# Nanobody Variants Against a Carboxymuconolactone Decarboxylase-like Protein

A glutamate sits on a helix of our target, a carboxymuconolactone decarboxylase-like domain-containing protein, and all three binding loops (CDRs) of the starting nanobody reach it. Every structure and binding outcome here comes from a computer model, and none has been measured in an experiment.

The target sequence is: MTAMTQRMKFWGRMSAFARAQLRLTTAAKEGLGDPVLAELVVLRASQLNRCAFCIDMHVTNLREAGVGPRRIDLLPAWEESGDLYTARERAALALTEAVTVLTDGFVPDAVYARAAAHFDETELAHLIAVIVAINNWNRVNVTVRQPPGEEL

The starting nanobody is: EVQLVESGGGVVQPGRSLRLSCAASGFFVAFSTLHWVRQAPGKGLEWIGNIMRVGTANYNPSLKSLVTISRDDSTNTLYLQMNSLRAEDTAIYYCARVPPYLSSVPGFIDGFDSWGKGTLVTVSS

Computed backbone of the complex, before any changes:
């Protein structure tokens, strides 16, 4: 417990920032129309950033939504998981990887083109926004050591 | 601290509609599974429905055609819309929260870590 002590109650202290981040998150998700896809994307980004709070939350959301345990458990290895994810989901996950680990190859044209083949321009803009929004949540929560399962 | 405050109750005629509100503080409704529960005079608790963290609502089958649950993430507020009210809908209405680390089970009135004080709805002619 003591070694993993939270550094700051950031979201309560920064309430105006928290409300803006929430509006940003809501606006990003509205155009996708697929809550399970959005949760898979945000879970994958959270795994890449190793955000324990966000991983715990989004696994819980997926379980509550009735998503099978294999689709949740194998997400870190989605590339090796074949038809467990649809072609549309795989395209979104590839983009999630590139945008999240940005300077490790930036966003290659092939990754963007793959996403553009499965998402129209409006949907793709929302997908990009979802990825960016979760990265902000991840960065704050990792920085302040937000414990999984505890109130923000 | 986590708080839930219900409002919008009152006296209403049979057949009318009423919308109840549940104002949340200390947590984000957008990241929470929230429930509506009611207790009629002299009766036990009755589950009305919930809205899951992903935004999908589930309803008590006996009330499904009469109620709608929604939330407004920007105002951090949960709503219960009730239509075609009957005398038997007279009750104290509560909103309740499932802890962030637990999955809720639709229809079960357990596992809640926070409750509001309730708002009274009286349906009388």

Numbering runs sequentially along each chain, without an antibody scheme. The glutamate is target E64, with T60, N61 and A65 close by. The site also includes a hydrophobic patch of target L22, M57, W137 and L152, and a loop bearing another glutamate, target E151. Each variant makes one or two swaps in the template, meaning the best nanobody so far.

## T33S

In CDR1, T33 hydrogen-bonds to target E64 and rests against it. What happens if we keep the hydroxyl and remove the methyl group?

The modelled interaction gets stronger, and S33 enters the template. Serine keeps the hydrogen bond without the packing, while binder M52 gains contact with target A65, and binder V54 with target P35. A smaller residue here may let CDR2 settle closer.

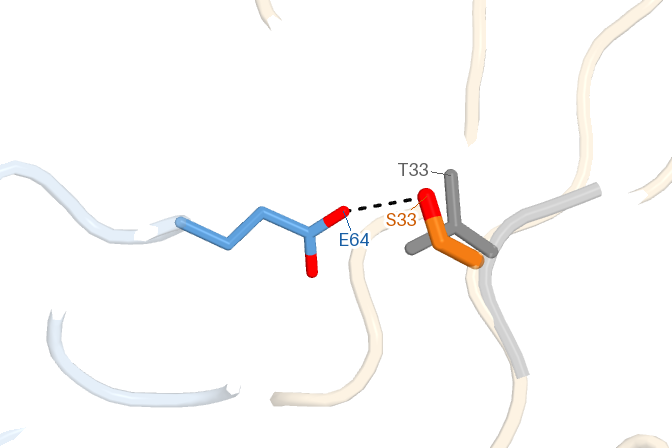
T33S is shown beside target E64, with the old side chain in gray, the new one in orange and the target residue in blue. The close-ups each come from a single predicted structure, whose polar contacts are dashed; the discussion ignores those that don't recur across predictions.

## F28V and P100S

F28 in CDR1 lies against target W11, A18, L22 and L152, while P100 in CDR3 grazes target T60, G149 and E151. How do valine and serine fare in their places?

The pair is predicted to destabilize the complex severely, so the template stands. The model cannot place this nanobody reliably, leaving no new contacts to inspect. Lost hydrophobic surface or a looser CDR3 could be responsible, but we cannot separate the swaps.

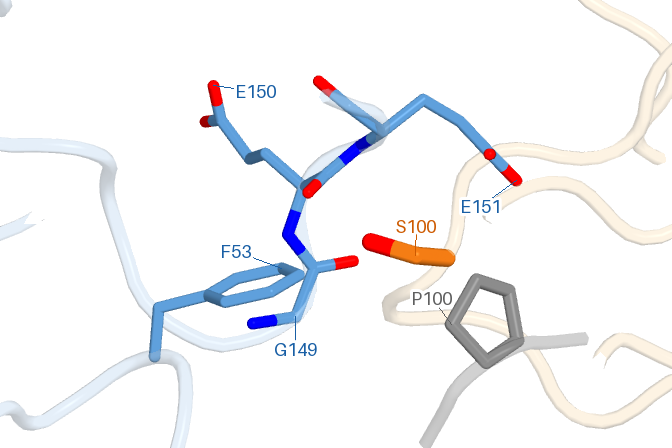
P100S is shown with target F53, G149, E150 and E151.

## Y101N

Y101 in CDR3 only brushes target T60 and G149. What comes of trading its ring for a short amide?

This swap is predicted to stabilize the complex and is carried forward. N101 lightly touches target D56 and T60, and binder R53 now packs against target T60. Perhaps tyrosine takes up room while giving little in return.

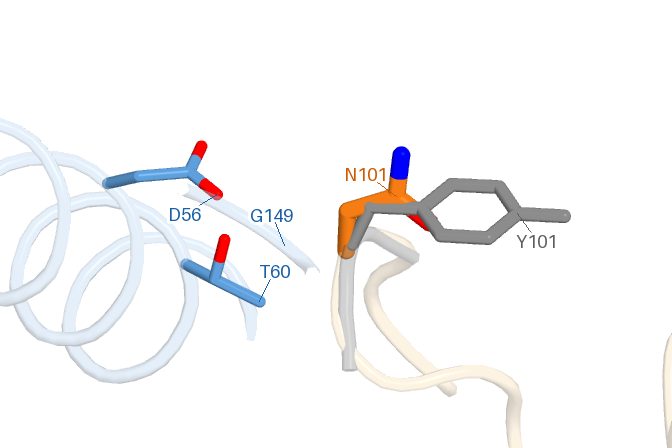
Y101N is shown with target D56, T60 and G149.

## V54I and F108D

V54 in CDR2 sits against target P35, E39 and N61, whereas F108 in CDR3 has no consistent contact with the target. What if the first grows by a carbon and the second becomes acidic?

Together they strengthen the modelled interaction, and both join the template. I54 keeps valine's contacts and adds target A65, while D108 still has no regular partner on the target. Better filling at position 54 is plausible, although neither swap is tested alone.

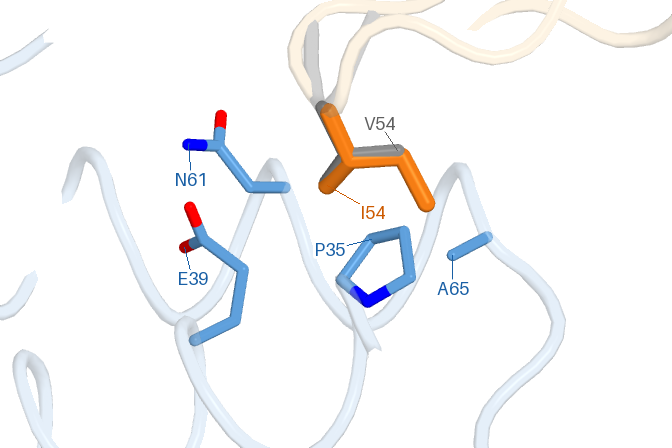
V54I is shown among target P35, E39, N61 and A65.

## F28S and R53L

Binder F28 now touches target L22 and L152. R53 in CDR2 leans on target N61 and makes both a salt bridge and a backbone hydrogen bond with target E64. Where do a polar serine and a nonpolar leucine take us?

The modelled interaction gets far weaker, and neither swap is kept. No dependable binding arrangement emerges. Removing the ring from a hydrophobic patch and removing the charge from a salt bridge could each contribute.

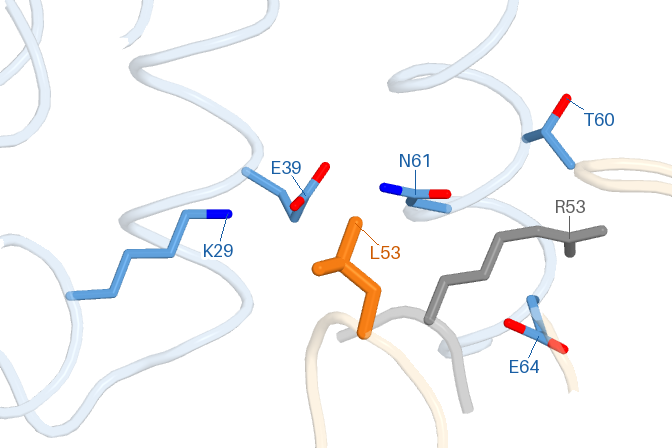
R53L is shown with target K29, E39, T60, N61 and E64, with the variant laid onto the template's pose.

## R53N

Binder R53 again starts with its contacts to target N61 and E64. How does a neutral, polar asparagine compare?

It is predicted to destabilize the complex, so arginine stays. N53 packs and hydrogen-bonds with target N61 but no longer holds E64. Binder S104 gains a backbone hydrogen bond to target E64, while binder I54 loses target A65. The new bonds apparently cannot replace arginine's particular fit against this helix.

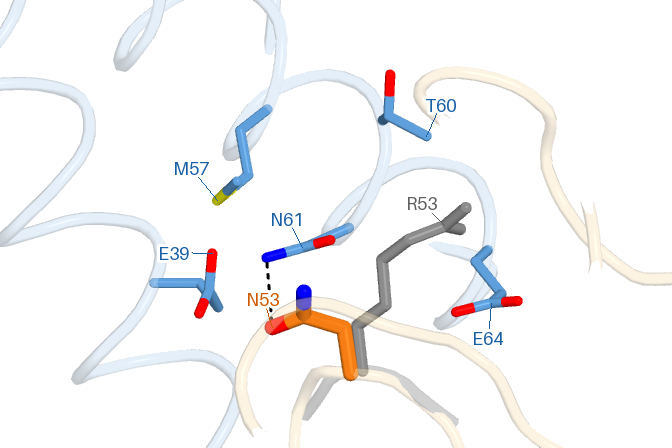
R53N is shown with target E39, M57, T60, N61 and E64.

## M52Y and S104I

M52 in CDR2 covers target E64 and A65, and S104 in CDR3 hydrogen-bonds to that same glutamate. What does more bulk at both positions do?

The modelled interaction becomes much weaker, leaving the template unchanged. Y52 touches only target E64, and I104 makes no lasting contact. Binder S33 and S103 lose their links to E64, and binder I54 loses target P35, although binder N101 gains packing with target D56 and M57. This suggests crowding around the glutamate, from either swap or both.

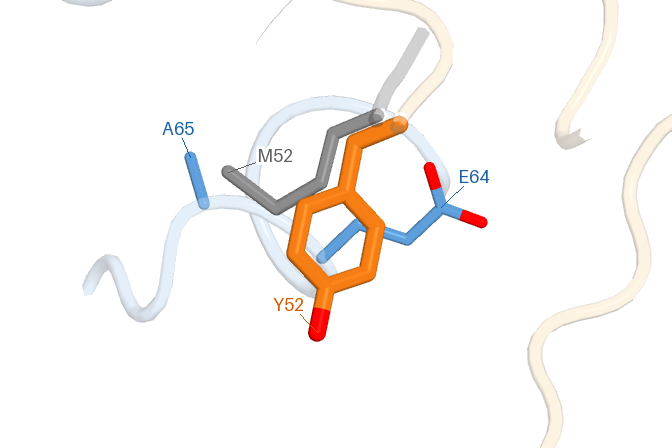
M52Y is shown beside target E64 and A65.

## M52R

Suppose binder M52, lying across target E64 and A65, becomes arginine. How does the site respond to another positive charge?

The swap is predicted to destabilize the complex and is set aside. R52 contacts target E64 without forming a salt bridge and loses A65. Binder S103 also leaves E64, and binder D73 loses a hydrogen bond to target T26. Methionine's nonpolar fit seems more useful here than an unpaired charge.

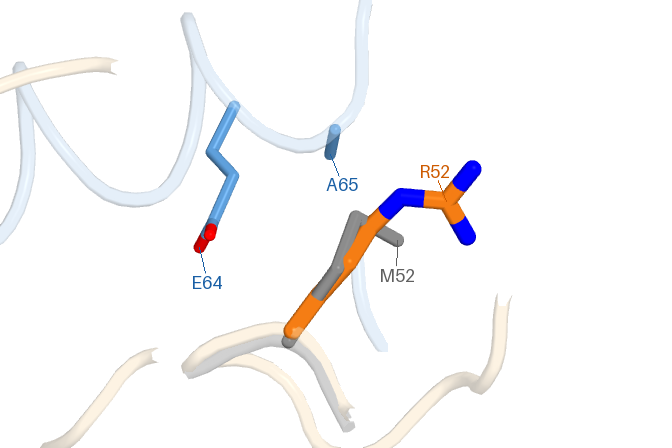
M52R is shown beside target E64 and A65.

## I54F

Binder I54 nestles among target P35, E39, N61 and A65. What does an aromatic ring make of that space?

The modelled interaction weakens sharply, and isoleucine remains. F54 retains only target E39 and N61, and neighbouring binder R53 loses its backbone hydrogen bond to target E64. The ring is probably too large or too flat for this spot.

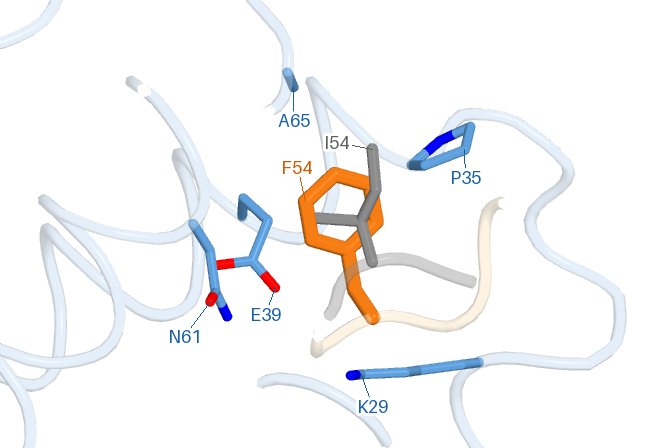
I54F is shown with target K29, P35, E39, N61 and A65.

## S33Y

Binder S33 hydrogen-bonds to target E64. What changes when tyrosine presents the hydroxyl on a ring?

Tyrosine is predicted to destabilize the complex, so we keep serine. Y33 both hydrogen-bonds and packs with target E64, but binder R53 loses its salt bridge and backbone bond there. Binder M52 loses target A65, while binder F28 gains target W11. As with threonine, extra bulk may keep CDR2 from seating fully.

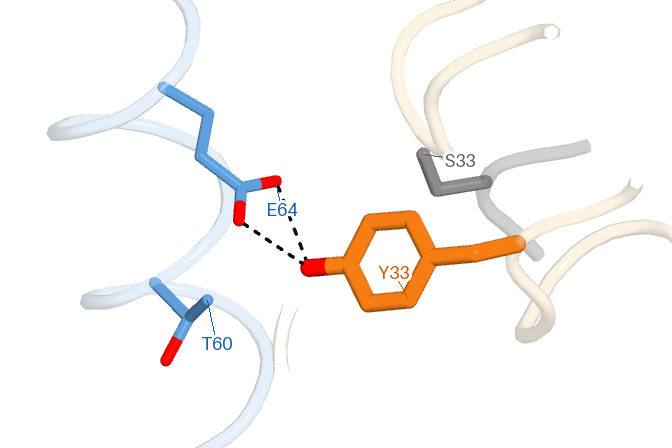
S33Y is shown with target T60 and E64.

## R97N

At the base of CDR3, R97 forms a salt bridge with E151 in the target's loop. What follows if it becomes asparagine?

A large destabilization of the complex is predicted, and the template keeps R97. N97 scarcely reaches target E151, although binder F27 and P100 now lie against that residue. Their packing appears to be a poor substitute for the charge pair.

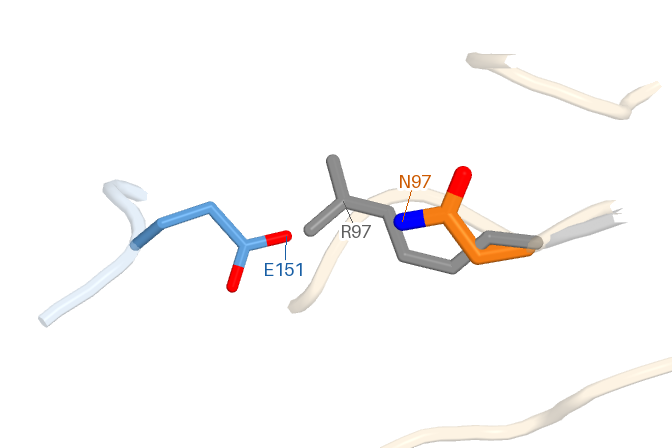
R97N is shown beside target E151.

## S103V

S103 in CDR3 rests on target E64. How does a branched, nonpolar valine do in such charged surroundings?

The modelled interaction grows stronger, and V103 becomes part of the template. It packs against target R63 as well as E64. Binder R53 adds packing with E64, while binder S104 gives up its hydrogen bond there. Arginine and glutamate have hydrocarbon stems, which likely offer valine a suitable surface.

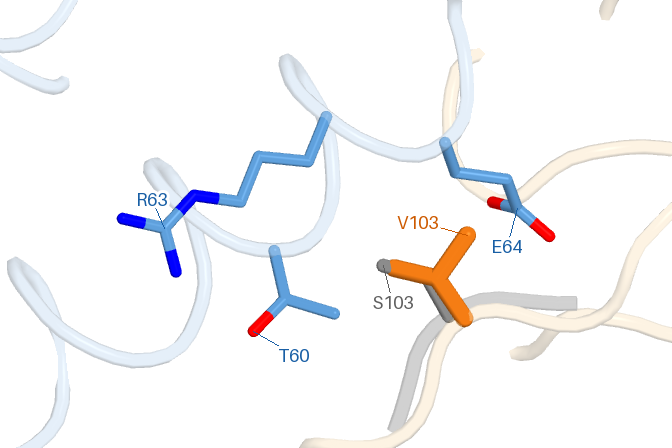
S103V is shown with target T60, R63 and E64.

## N101H

In this template, binder N101 hydrogen-bonds to target D56. What difference does histidine make?

The modelled interaction is about as strong as before, and N101 stays. H101 merely skims target D56, T60 and G149. The hydrogen bond seems to count for little, so asparagine's earlier advantage may lie in being smaller than tyrosine, as histidine also is.

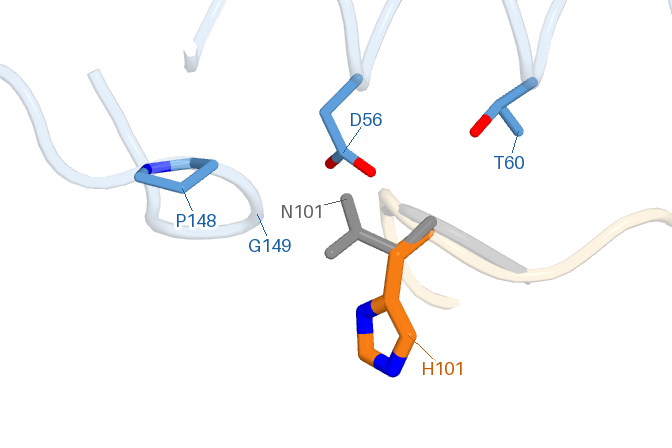
N101H is shown with target D56, T60, P148 and G149.

## R53K

Binder R53 now lies along target T60, N61 and E64, with its salt bridge and backbone hydrogen bond to E64. How does lysine, also long and positive, compare?

Lysine weakens the modelled interaction and is not adopted. Yet K53 makes all the same contacts, and binder S104 adds a backbone hydrogen bond to target E64. The contacts do not explain this result, though arginine's broad, flat guanidinium group may fit better.

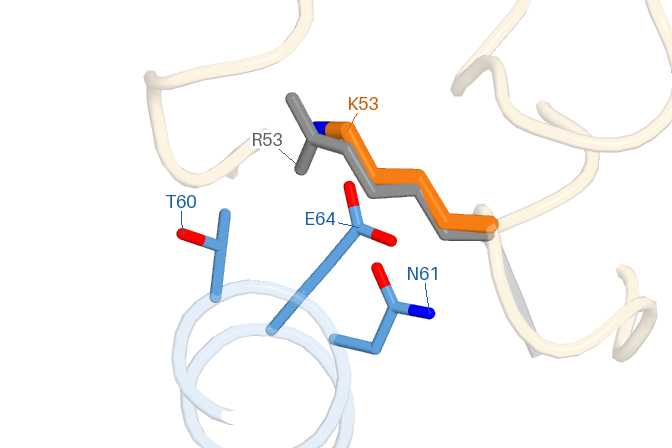
R53K is shown with target T60, N61 and E64.

## S104N

Binder S104 currently has no persistent contact with the target. What does a somewhat longer polar side chain bring?

The predicted stability of the complex is essentially unchanged, so the template keeps serine. N104 finds no regular partner either, which probably explains the indifference.

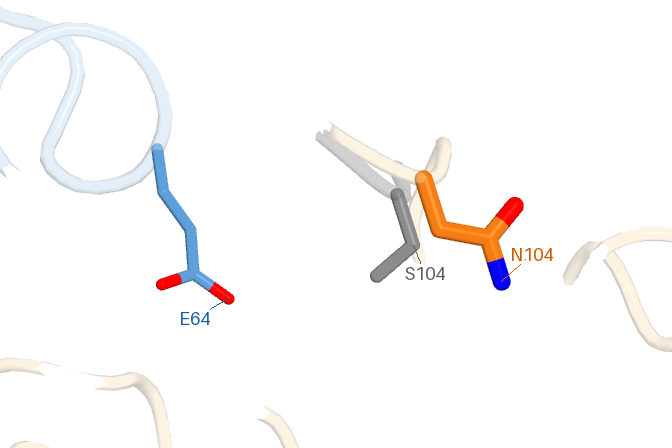
S104N is shown with target E64.

## I54F with V103 present

Binder I54 still touches target P35, E39, N61 and A65. How does phenylalanine fare now that the template carries V103?

It is again predicted to destabilize the complex greatly and is dropped. This time F54 keeps target P35, E39 and A65 but loses N61. Binder D73 loses its bond to target T26, and binder F28 gains target W11. In both settings the ring misses part of what isoleucine touches, suggesting a mismatch of shape.

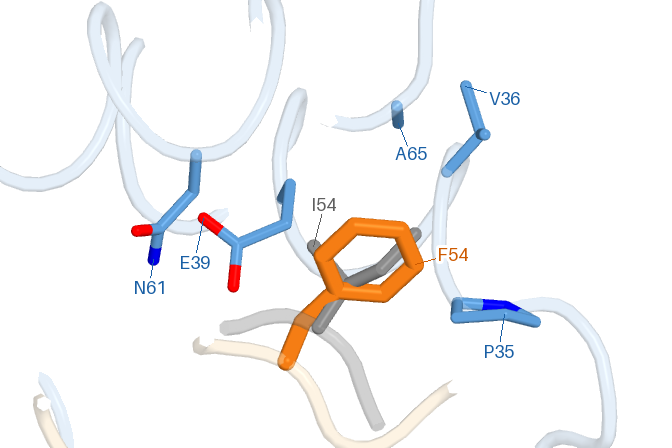
I54F is shown with target P35, V36, E39, N61 and A65.

## M52Y

Binder M52 still spans target E64 and A65. What does tyrosine do here when S104 is left alone?

The modelled interaction gets far weaker, so M52 stays. Y52 loses target A65 and binder R53 loses target T60, despite new contacts from binder V2 to target E151 and binder S104 to target E64. This swap alone is thus enough for a large predicted loss. Tyrosine and arginine both give up A65, which points to a preference for a slim, flexible, nonpolar chain.

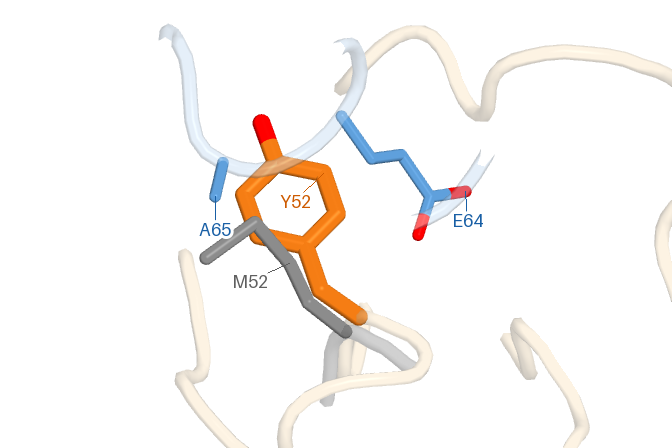
M52Y, as a single swap, is shown with target E64 and A65.

## What this target wants from a binder

The best design of the series is the S103V variant, which carries T33S, V54I, Y101N, S103V and F108D. Its modelled interaction is far stronger than that of the starting nanobody, and its interface is predicted with confidence.

Its sequence is: EVQLVESGGGVVQPGRSLRLSCAASGFFVAFSSLHWVRQAPGKGLEWIGNIMRIGTANYNPSLKSLVTISRDDSTNTLYLQMNSLRAEDTAIYYCARVPPNLVSVPGDIDGFDSWGKGTLVTVSS

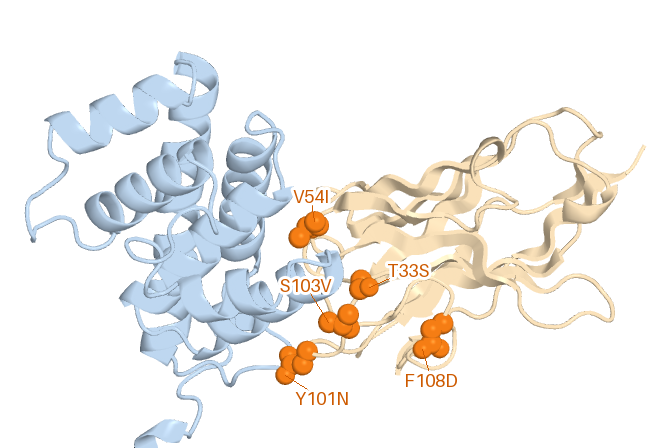
The whole final complex is shown with the target in pale blue, the binder in pale orange and the side chains that differ from the start as orange spheres.

The predictions favor a close fit around target E64. On the binder, that means a small hydrogen-bonding serine at 33, methionine at 52, arginine at 53 and a compact, nonpolar valine at 103. Isoleucine suits position 54, although its gain over valine is seen only together with F108D.

Elsewhere, they favor binder R97 paired with target E151. Binder F28 and F31 cover the hydrophobic patch around target L22 and L152, and framework D73 hydrogen-bonds to target T26, but no single swap tests these three. Binder position 101 accepts asparagine or histidine, and 104 accepts serine or asparagine.

The predictions argue against tyrosine at binder positions 33, 52 and 101, phenylalanine at 54, and arginine at 52. They also favor leaving both salt-bridging arginines in place, since asparagine falls short at either position and even lysine falls short at 53.